The target is an ester cyclase from an unclassified Duganella, possibly one domain of the full protein: MQAIDIVKQYASAFNAHNVPAVLELFGSTGTYTDPVAGNALHQADLGGYIHGLLGAFPDLQFELVRLAPAGDNLVVLEWIMHGTNTGPSPSGPASGRTLAMPGVDLITVDGDGIAHLVAYFDRMLYAEQMGLLPQEQAA

The starting design is a 93-residue minibinder: GLDEEKVEEVIEELAEKYEASGGKYAAVSPKVRDVLKEPNADYSPEELLEQAEEIIEKVSKYFEGRGLKVKATILKKFRIYIEIAPLDEPIPN

In silico complex, binder last:
Amino acid sequence: MQAIDIVKQYASAFNAHNVPAVLELFGSTGTYTDPVAGNALHQADLGGYIHGLLGAFPDLQFELVRLAPAGDNLVVLEWIMHGTNTGPSPSGPASGRTLAMPGVDLITVDGDGIAHLVAYFDRMLYAEQMGLLPQEQAA
Amino acid sequence: GLDEEKVEEVIEELAEKYEASGGKYAAVSPKVRDVLKEPNADYSPEELLEQAEEIIEKVSKYFEGRGLKVKATILKKFRIYIEIAPLDEPIPN
């Protein structure tokens, strides 16, 4: 199975909200990193992070914008994360606000599955869309 | 065979995570081998599956006996993913 096929399965499992299926695509020591989750989550910690994300955005869907190999075992996945904040999150109770946040994953794949996934996205845009930015500054 | 002390450690880790969440959700994903008396011995896939099911049974009995919902999934390479939540909360599939 080619690396790009594993990444397609990852996106599909995530969009199905199937947390066990997402975890299975990671290798035994595979890690997930993003600016919110922190560095090198794996297994149950990654599962818990996704569970919280799906709780905050029960309609969460990643729109796949571009998917391209960047060598034999590296895949670039550009996406837009869509969702409505209808559940509680670390930022507070449900806001009812809509998220459409672009980002990119650098995904390294080996014979055991996803070895490293590092996501890059703009936390300031997230904060803006979620209404967490500066009415303080405007006041 | 299962190491009962290691089964208790799985239960304790899950309970501690659950308490830390404010009684909302927790998960653990131990390797089956790490719960066995001899983690590095040779096991057949059938033996590991039987042990996975026994771990799930023991952990589920403990938390279901405390009124919690338990969902368990056997993952590839015989890692198990065990989630707990209050009965009135869904666990996404």

The site on the target spans the helical residues V19 to E24 and A44 to H51, with the loop residues Q43 and D112 alongside. At its center, binder Y81 lies against target V19, P20, L23, A44 and G47. Binder K17 and K77 form salt bridges with target D45 and D112, respectively.

All structures and outcomes here are model predictions, untested by experiment. Substitutions are always in the binder, and each mutant is built on and compared with the current lead, initially the starting design.

## Mutant 1: I74V+L75F

Both positions are on binder strand 2. I74 has no steady contact, while L75 rests on target P20 and E24. Think of I74V+L75F as a large predicted downgrade to binding. F75 additionally reaches target L23, but binder K77 loses its salt bridge to target D112, and binder R79 moves from target Q43 to S28. The bulkier ring may displace neighboring contacts, though I74V could also contribute.

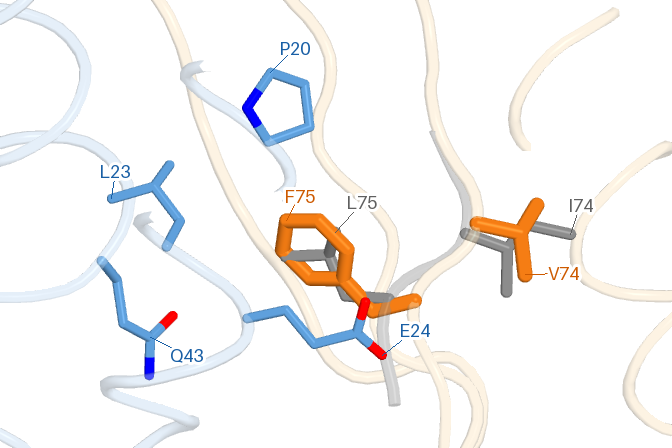
L75F and I74V near target P20, L23, E24 and Q43, with old side chains gray, new ones orange and target residues blue. Dashes in these pictures mark polar contacts in a single prediction; the text counts only contacts that most of the models share.

## Mutant 2: L49K+P90K

L49, in binder helix 2, has no steady contact, and the loop residue P90 grazes target H51. Predicted affinity following L49K+P90K increases, and this mutant becomes the current lead. Neither lysine adds a contact, but binder E89 gains a hydrogen bond to target H51. Removing proline perhaps lets the loop adjust, although the two substitutions cannot be separated.

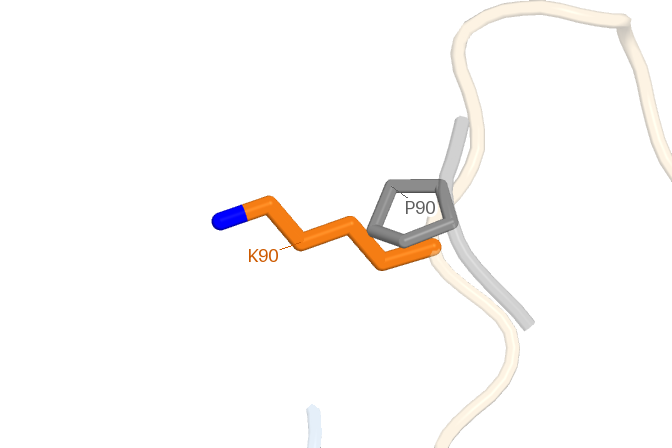
P90K, with no target residue close enough to draw.

## Mutant 3: L75V+K76L

Binder L75 lies against target P20 and E24. Its neighbor K76 also leans on E24 and hydrogen bonds to it through its own backbone. Note: L75V+K76L is expected to weaken the complex greatly. The model finds no reliable placement for the binder. Shortening one side chain and removing the other's charge plausibly undermines the grip around target E24.

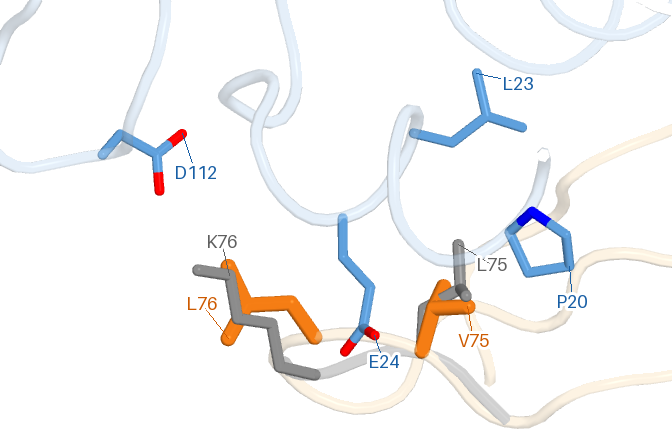
K76L and L75V overlaid on the earlier pose, with target P20, L23, E24 and D112.

## Mutant 4: K17Y+N93T

K17, in binder helix 1, pairs with target D45, while the terminal N93 only brushes target H17 and N18. The computed binding call for K17Y+N93T is a large loss. No convincing docked arrangement emerges. Tyrosine cannot form a salt bridge, which makes K17Y the likelier cause, though it is not tested alone.

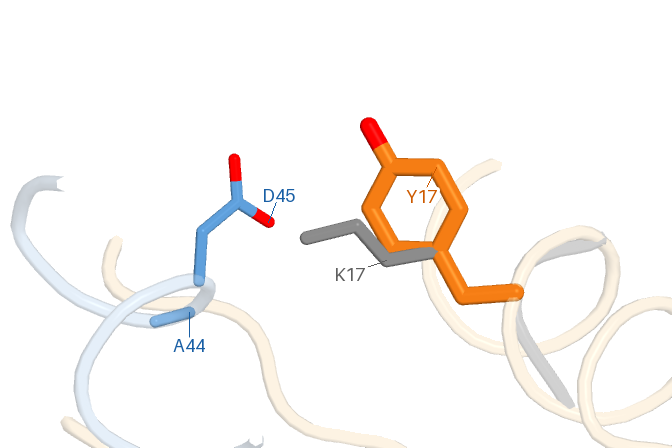
K17Y overlaid on the earlier pose, with target A44 and D45.

## Mutant 5: K31V+I80L

The binder loop residue K31 skims target S28, and I80, on strand 3, has no steady contact. Introduce K31V+I80L and what you get is a predicted improvement in binding, so it becomes the current lead. Neither new side chain holds the target. However, binder K76 gains hydrogen bonds to the backbone of target F26 and D112, and binder S29 settles against target A44, while binder L75 loses touch with target E24. The benefit seems indirect, perhaps from better seating of the strands.

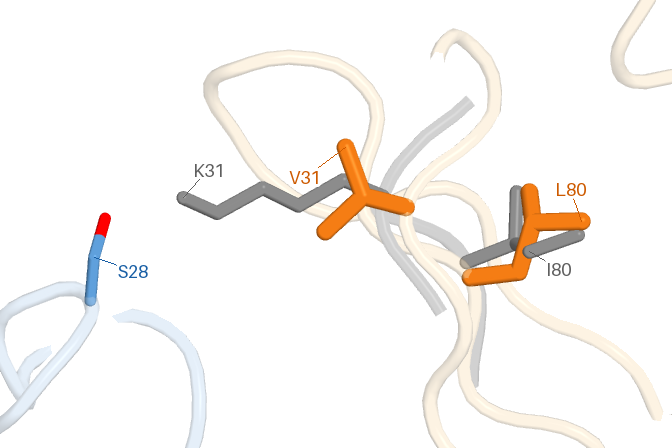
K31V and I80L, with target S28.

## Mutant 6: E38D+N93M

The binder loop residue E38 has no steady contact, and N93 now rests on target N18. Think of E38D+N93M as a predicted upgrade to binding, carried forward as the current lead. D38 stays out of contact, and M93 only grazes target H51. Binder I91 comes to lie on target H51 and G55, while binder P92 leaves target L54. A rearranged tail may explain the gain, but neither substitution can be credited alone.

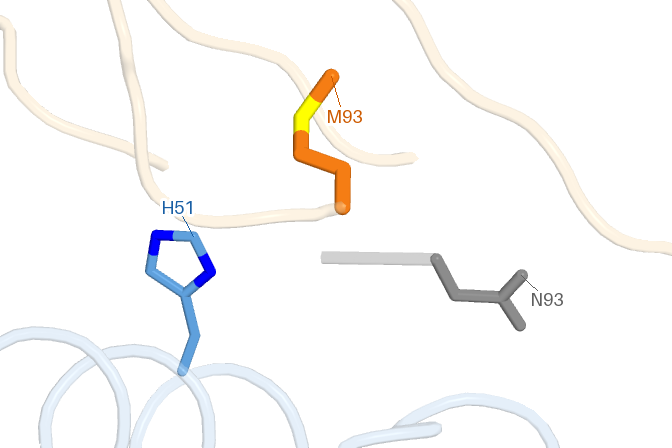
N93M beside target H51, with the old binder overlaid on the new pose.

## Mutant 7: S29M+T73S

The binder loop residue S29 sits against target A44 and hydrogen bonds to its backbone. T73, on strand 2, touches target P20. Predicted affinity following S29M+T73S decreases sharply. Neither replacement keeps a steady contact, and the binder shifts. Its K17 salt bridge disappears, as do its K76 hydrogen bonds to the backbone of target E24 and F26. The serine hydroxyl and threonine methyl may both help position the binder.

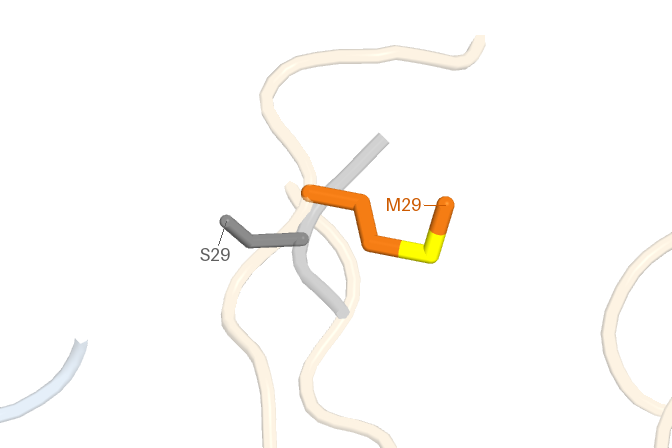
S29M, with the old binder overlaid on the new pose and no target residue close enough to draw.

## Mutant 8: V28I+E89A

V28, on binder strand 1, lightly touches target A44, and E89 no longer has a steady contact. Note: V28I+E89A is expected to leave the complex essentially unchanged, and the current lead stays. I28 touches just as lightly, and A89 makes no steady contact. These peripheral positions appear to tolerate modest changes.

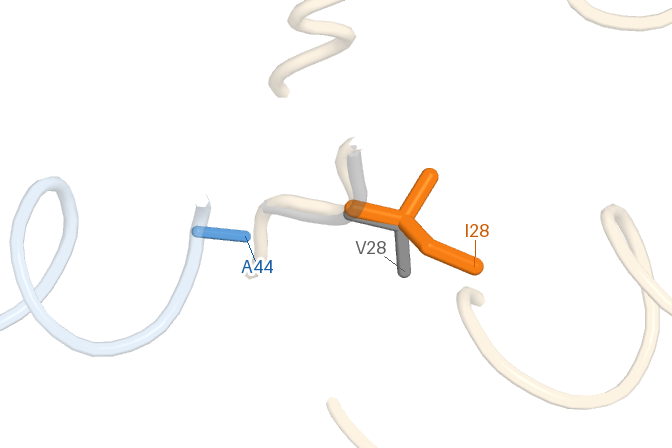
V28I, with target A44.

## Mutant 9: L75G+R79K

Binder L75 covers target P20, and R79, on strand 3, lies along target Q43. The modelled binding call for L75G+R79K is a large loss. The binder docks differently, with G75 out of contact and K79 forming a salt bridge to target E24. Glycine removes the hydrophobic cover for P20, and the new charge pair apparently cannot make up for the original fit.

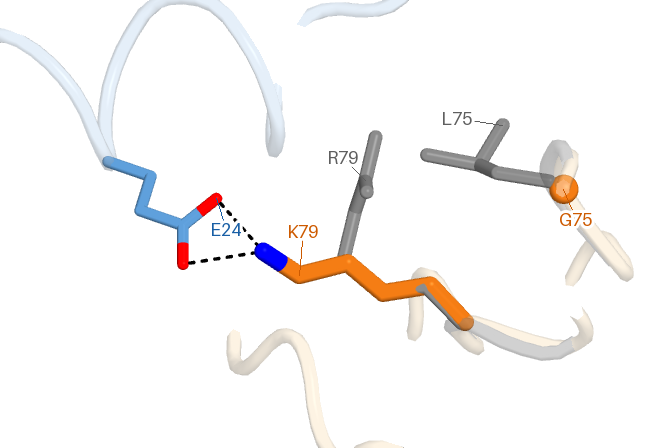
R79K and L75G with target E24, the old binder overlaid on the new pose.

## Mutant 10: E54K+L75F

E54, in binder helix 2, has no steady contact, while L75 rests on target P20. Introduce E54K+L75F and what you get is a predicted decline in binding. K54 makes no steady contact, and F75 spreads across target P20, L23 and E24. Binder R79 reaches target F26 and S28, but binder K76 loses its hydrogen bonds to the backbone of target E24 and F26. Phenylalanine has now accompanied two losses with different partners, suggesting that it crowds its neighbors.

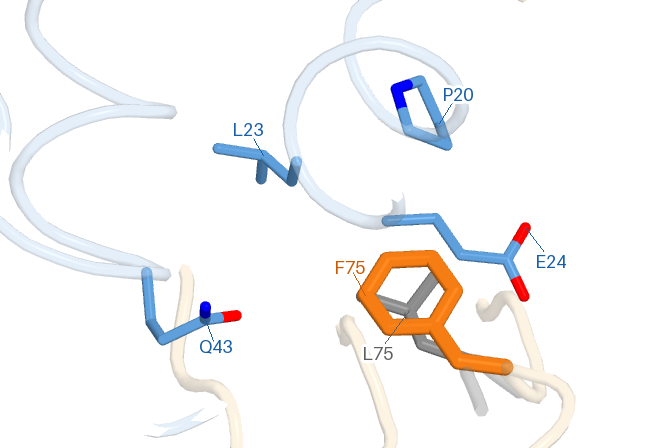
L75F, with target P20, L23, E24 and Q43.

## Mutant 11: L75M+K76E

Binder L75 contacts target P20, and K76 hydrogen bonds to the backbone of target E24, F26 and D112. Think of L75M+K76E as a major predicted downgrade to binding. M75 moves from P20 to E24, and the binder's K77 salt bridge is lost. E76 keeps the bond made by its own backbone, but it cannot donate to carbonyls as lysine does, and it puts negative charge beside target E24. Repulsion probably adds to the cost.

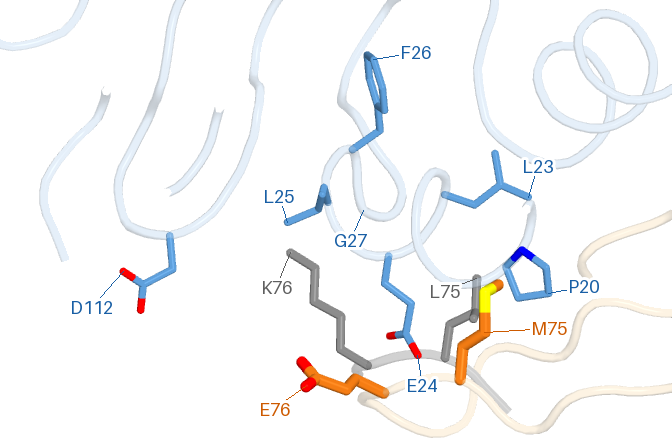
K76E and L75M, with target P20, L23, E24, L25, F26, G27 and D112.

## Mutant 12: Y25N+R79Q

The binder loop residue Y25 lies over target G48 and H51, and R79 contacts target Q43. Predicted affinity following Y25N+R79Q falls steeply. The model cannot place the binder with confidence. Glycine leaves an open patch of helix that a flat ring can cover, and asparagine is probably too small for this. Losing arginine may matter too.

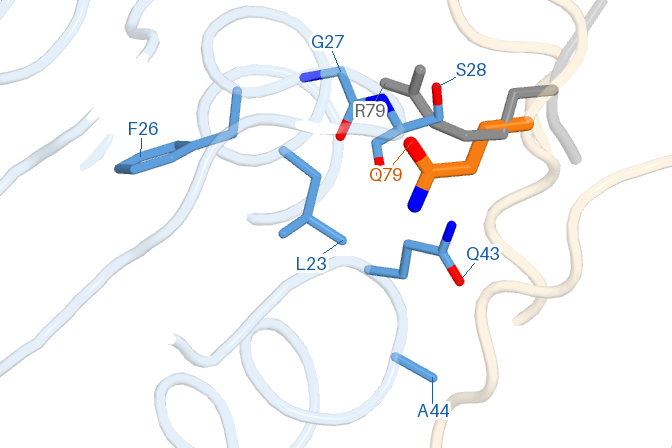
R79Q, with target L23, F26, G27, S28, Q43 and A44.

## Mutant 13: Y25K+S29N

Binder Y25 covers target G48 and H51, while S29 bonds to the backbone of target A44. Note: Y25K+S29N is expected to weaken the complex severely. No dependable binding geometry results. Lysine lacks a flat face, and asparagine, though able to hydrogen bond, may not fit where serine does.

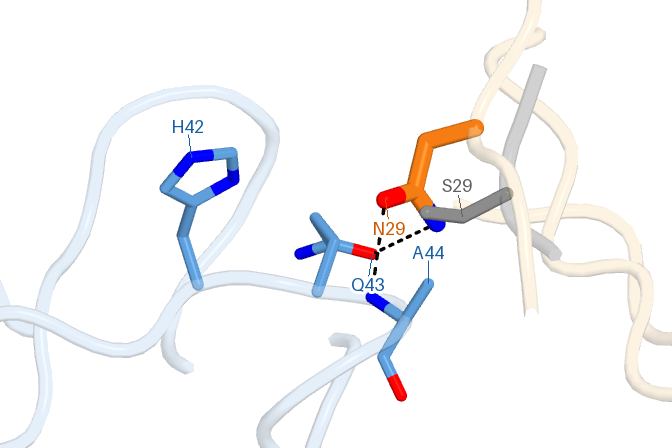
S29N, with target H42, Q43 and A44.

## Mutant 14: S29M+K76M

Binder S29 and K76 both hydrogen bond to the target backbone, the former at A44 and the latter at E24, F26 and D112. The predicted binding call for S29M+K76M is a heavy loss. M29 touches target L23, Q43 and A44, and M76 stays against target E24, but neither side chain supplies those bonds. Binder R79 turns to pair with target E24, and binder K77 releases target D112. Added hydrophobic contact seems a poor exchange for these polar anchors.

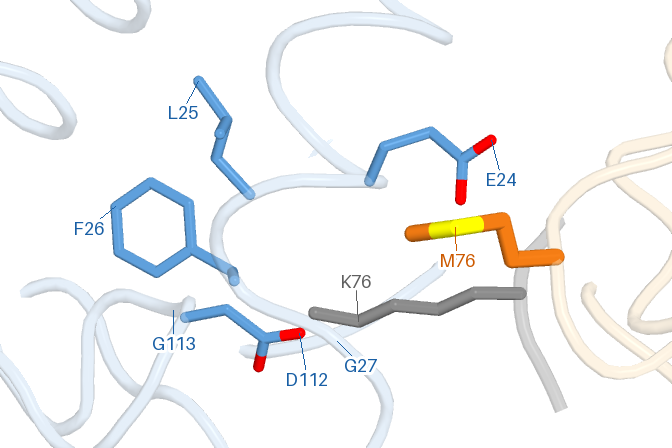
K76M, with target E24, L25, F26, G27, D112 and G113.

## Mutant 15: Y25I+R79Y

Binder Y25 sits on target G48 and H51, and R79 runs alongside target Q43. Introduce Y25I+R79Y and what you get is a steep predicted decline in binding. The binder's placement becomes uncertain. Branched isoleucine may cover the helix poorly, and a rigid ring may be unable to follow arginine's path.

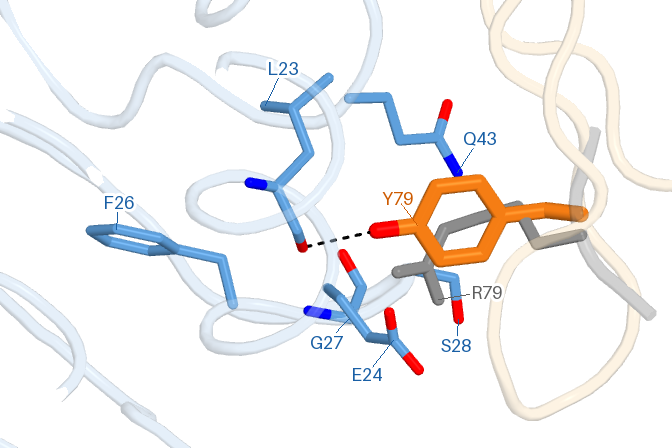
R79Y, with target L23, E24, F26, G27, S28 and Q43.

## Mutant 16: R79P+I91V

Binder R79 touches target Q43, and I91, in the tail, rests on target H51 and G55. Think of R79P+I91V as a large predicted downgrade to binding. V91 keeps both contacts, whereas P79 has no steady partner, and binder K76 loses its bonds to the backbone of target E24 and F26. Proline is the likelier cause, since it lacks a backbone NH and can distort a strand.

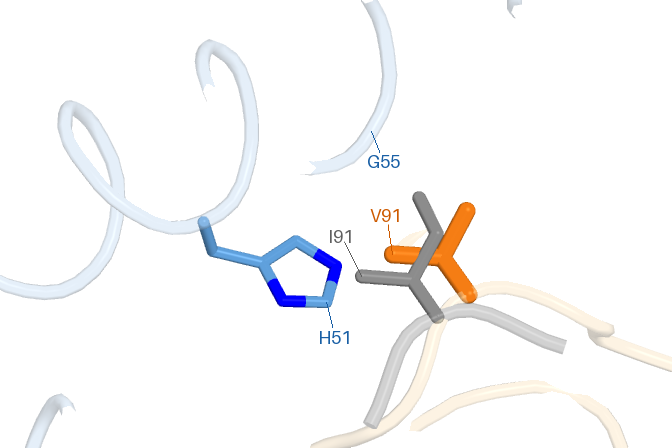
I91V, with target H51 and G55.

## Mutant 17: Y25L+T73S

Binder Y25 contacts target G48 and H51, and T73 contacts target P20. Predicted affinity following Y25L+T73S drops sharply. Again the model gives no trustworthy pose. Hydrophobicity alone may not replace the tyrosine ring, but T73S also appears in an earlier loss and could share responsibility.

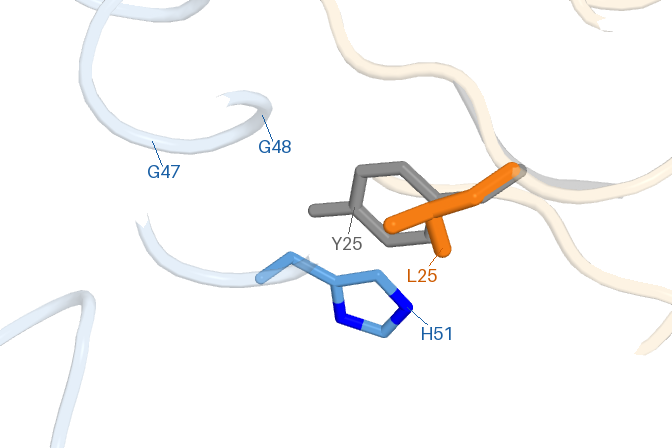
Y25L overlaid on the earlier pose, with target G47, G48 and H51.

## What this target wants

The best design is mutant 6, which carries K31V+E38D+L49K+I80L+P90K+N93M: GLDEEKVEEVIEELAEKYEASGGKYAAVSPVVRDVLKDPNADYSPEELKEQAEEIIEKVSKYFEGRGLKVKATILKKFRLYIEIAPLDEKIPM

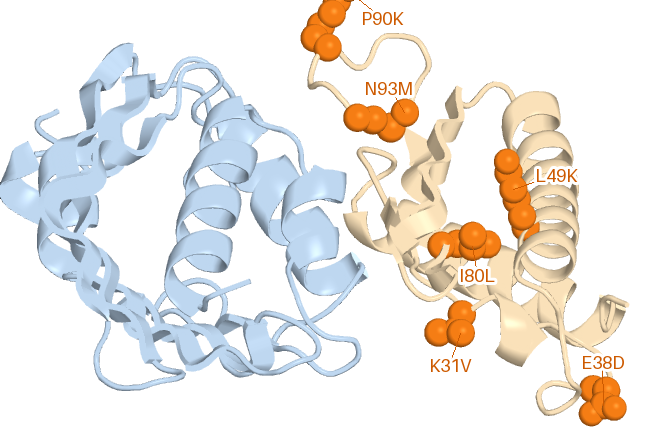
The whole final complex, target pale blue and binder pale orange, with side chains that differ from the start as orange spheres.

Its interface is modelled confidently, and it is predicted to bind far better than the start. None of its substitutions makes a substantial contact, so the gains appear indirect. Because substitutions come in pairs, preferences at single positions remain inferences.

The predictions favor keeping the binder's central contacts: aromatic Y25 over target G48 and H51, T73 and medium-sized L75 on target P20, and aliphatic I91 on target H51 and G55. Binder Y81 has the broadest contact but is never varied. Among the binder's polar residues, they favor small S29 at the backbone of target A44, K76 at the backbone of target E24, F26 and D112, and long R79 along target Q43. Binder K17 and K77 supply positive charge for target D45 and D112.

The predictions argue against replacing the ring at binder position 25, enlarging 29, enlarging or shrinking 75, making 76 neutral or acidic, and placing proline in strand 3. They favor exploring the periphery and tail while preserving these anchors.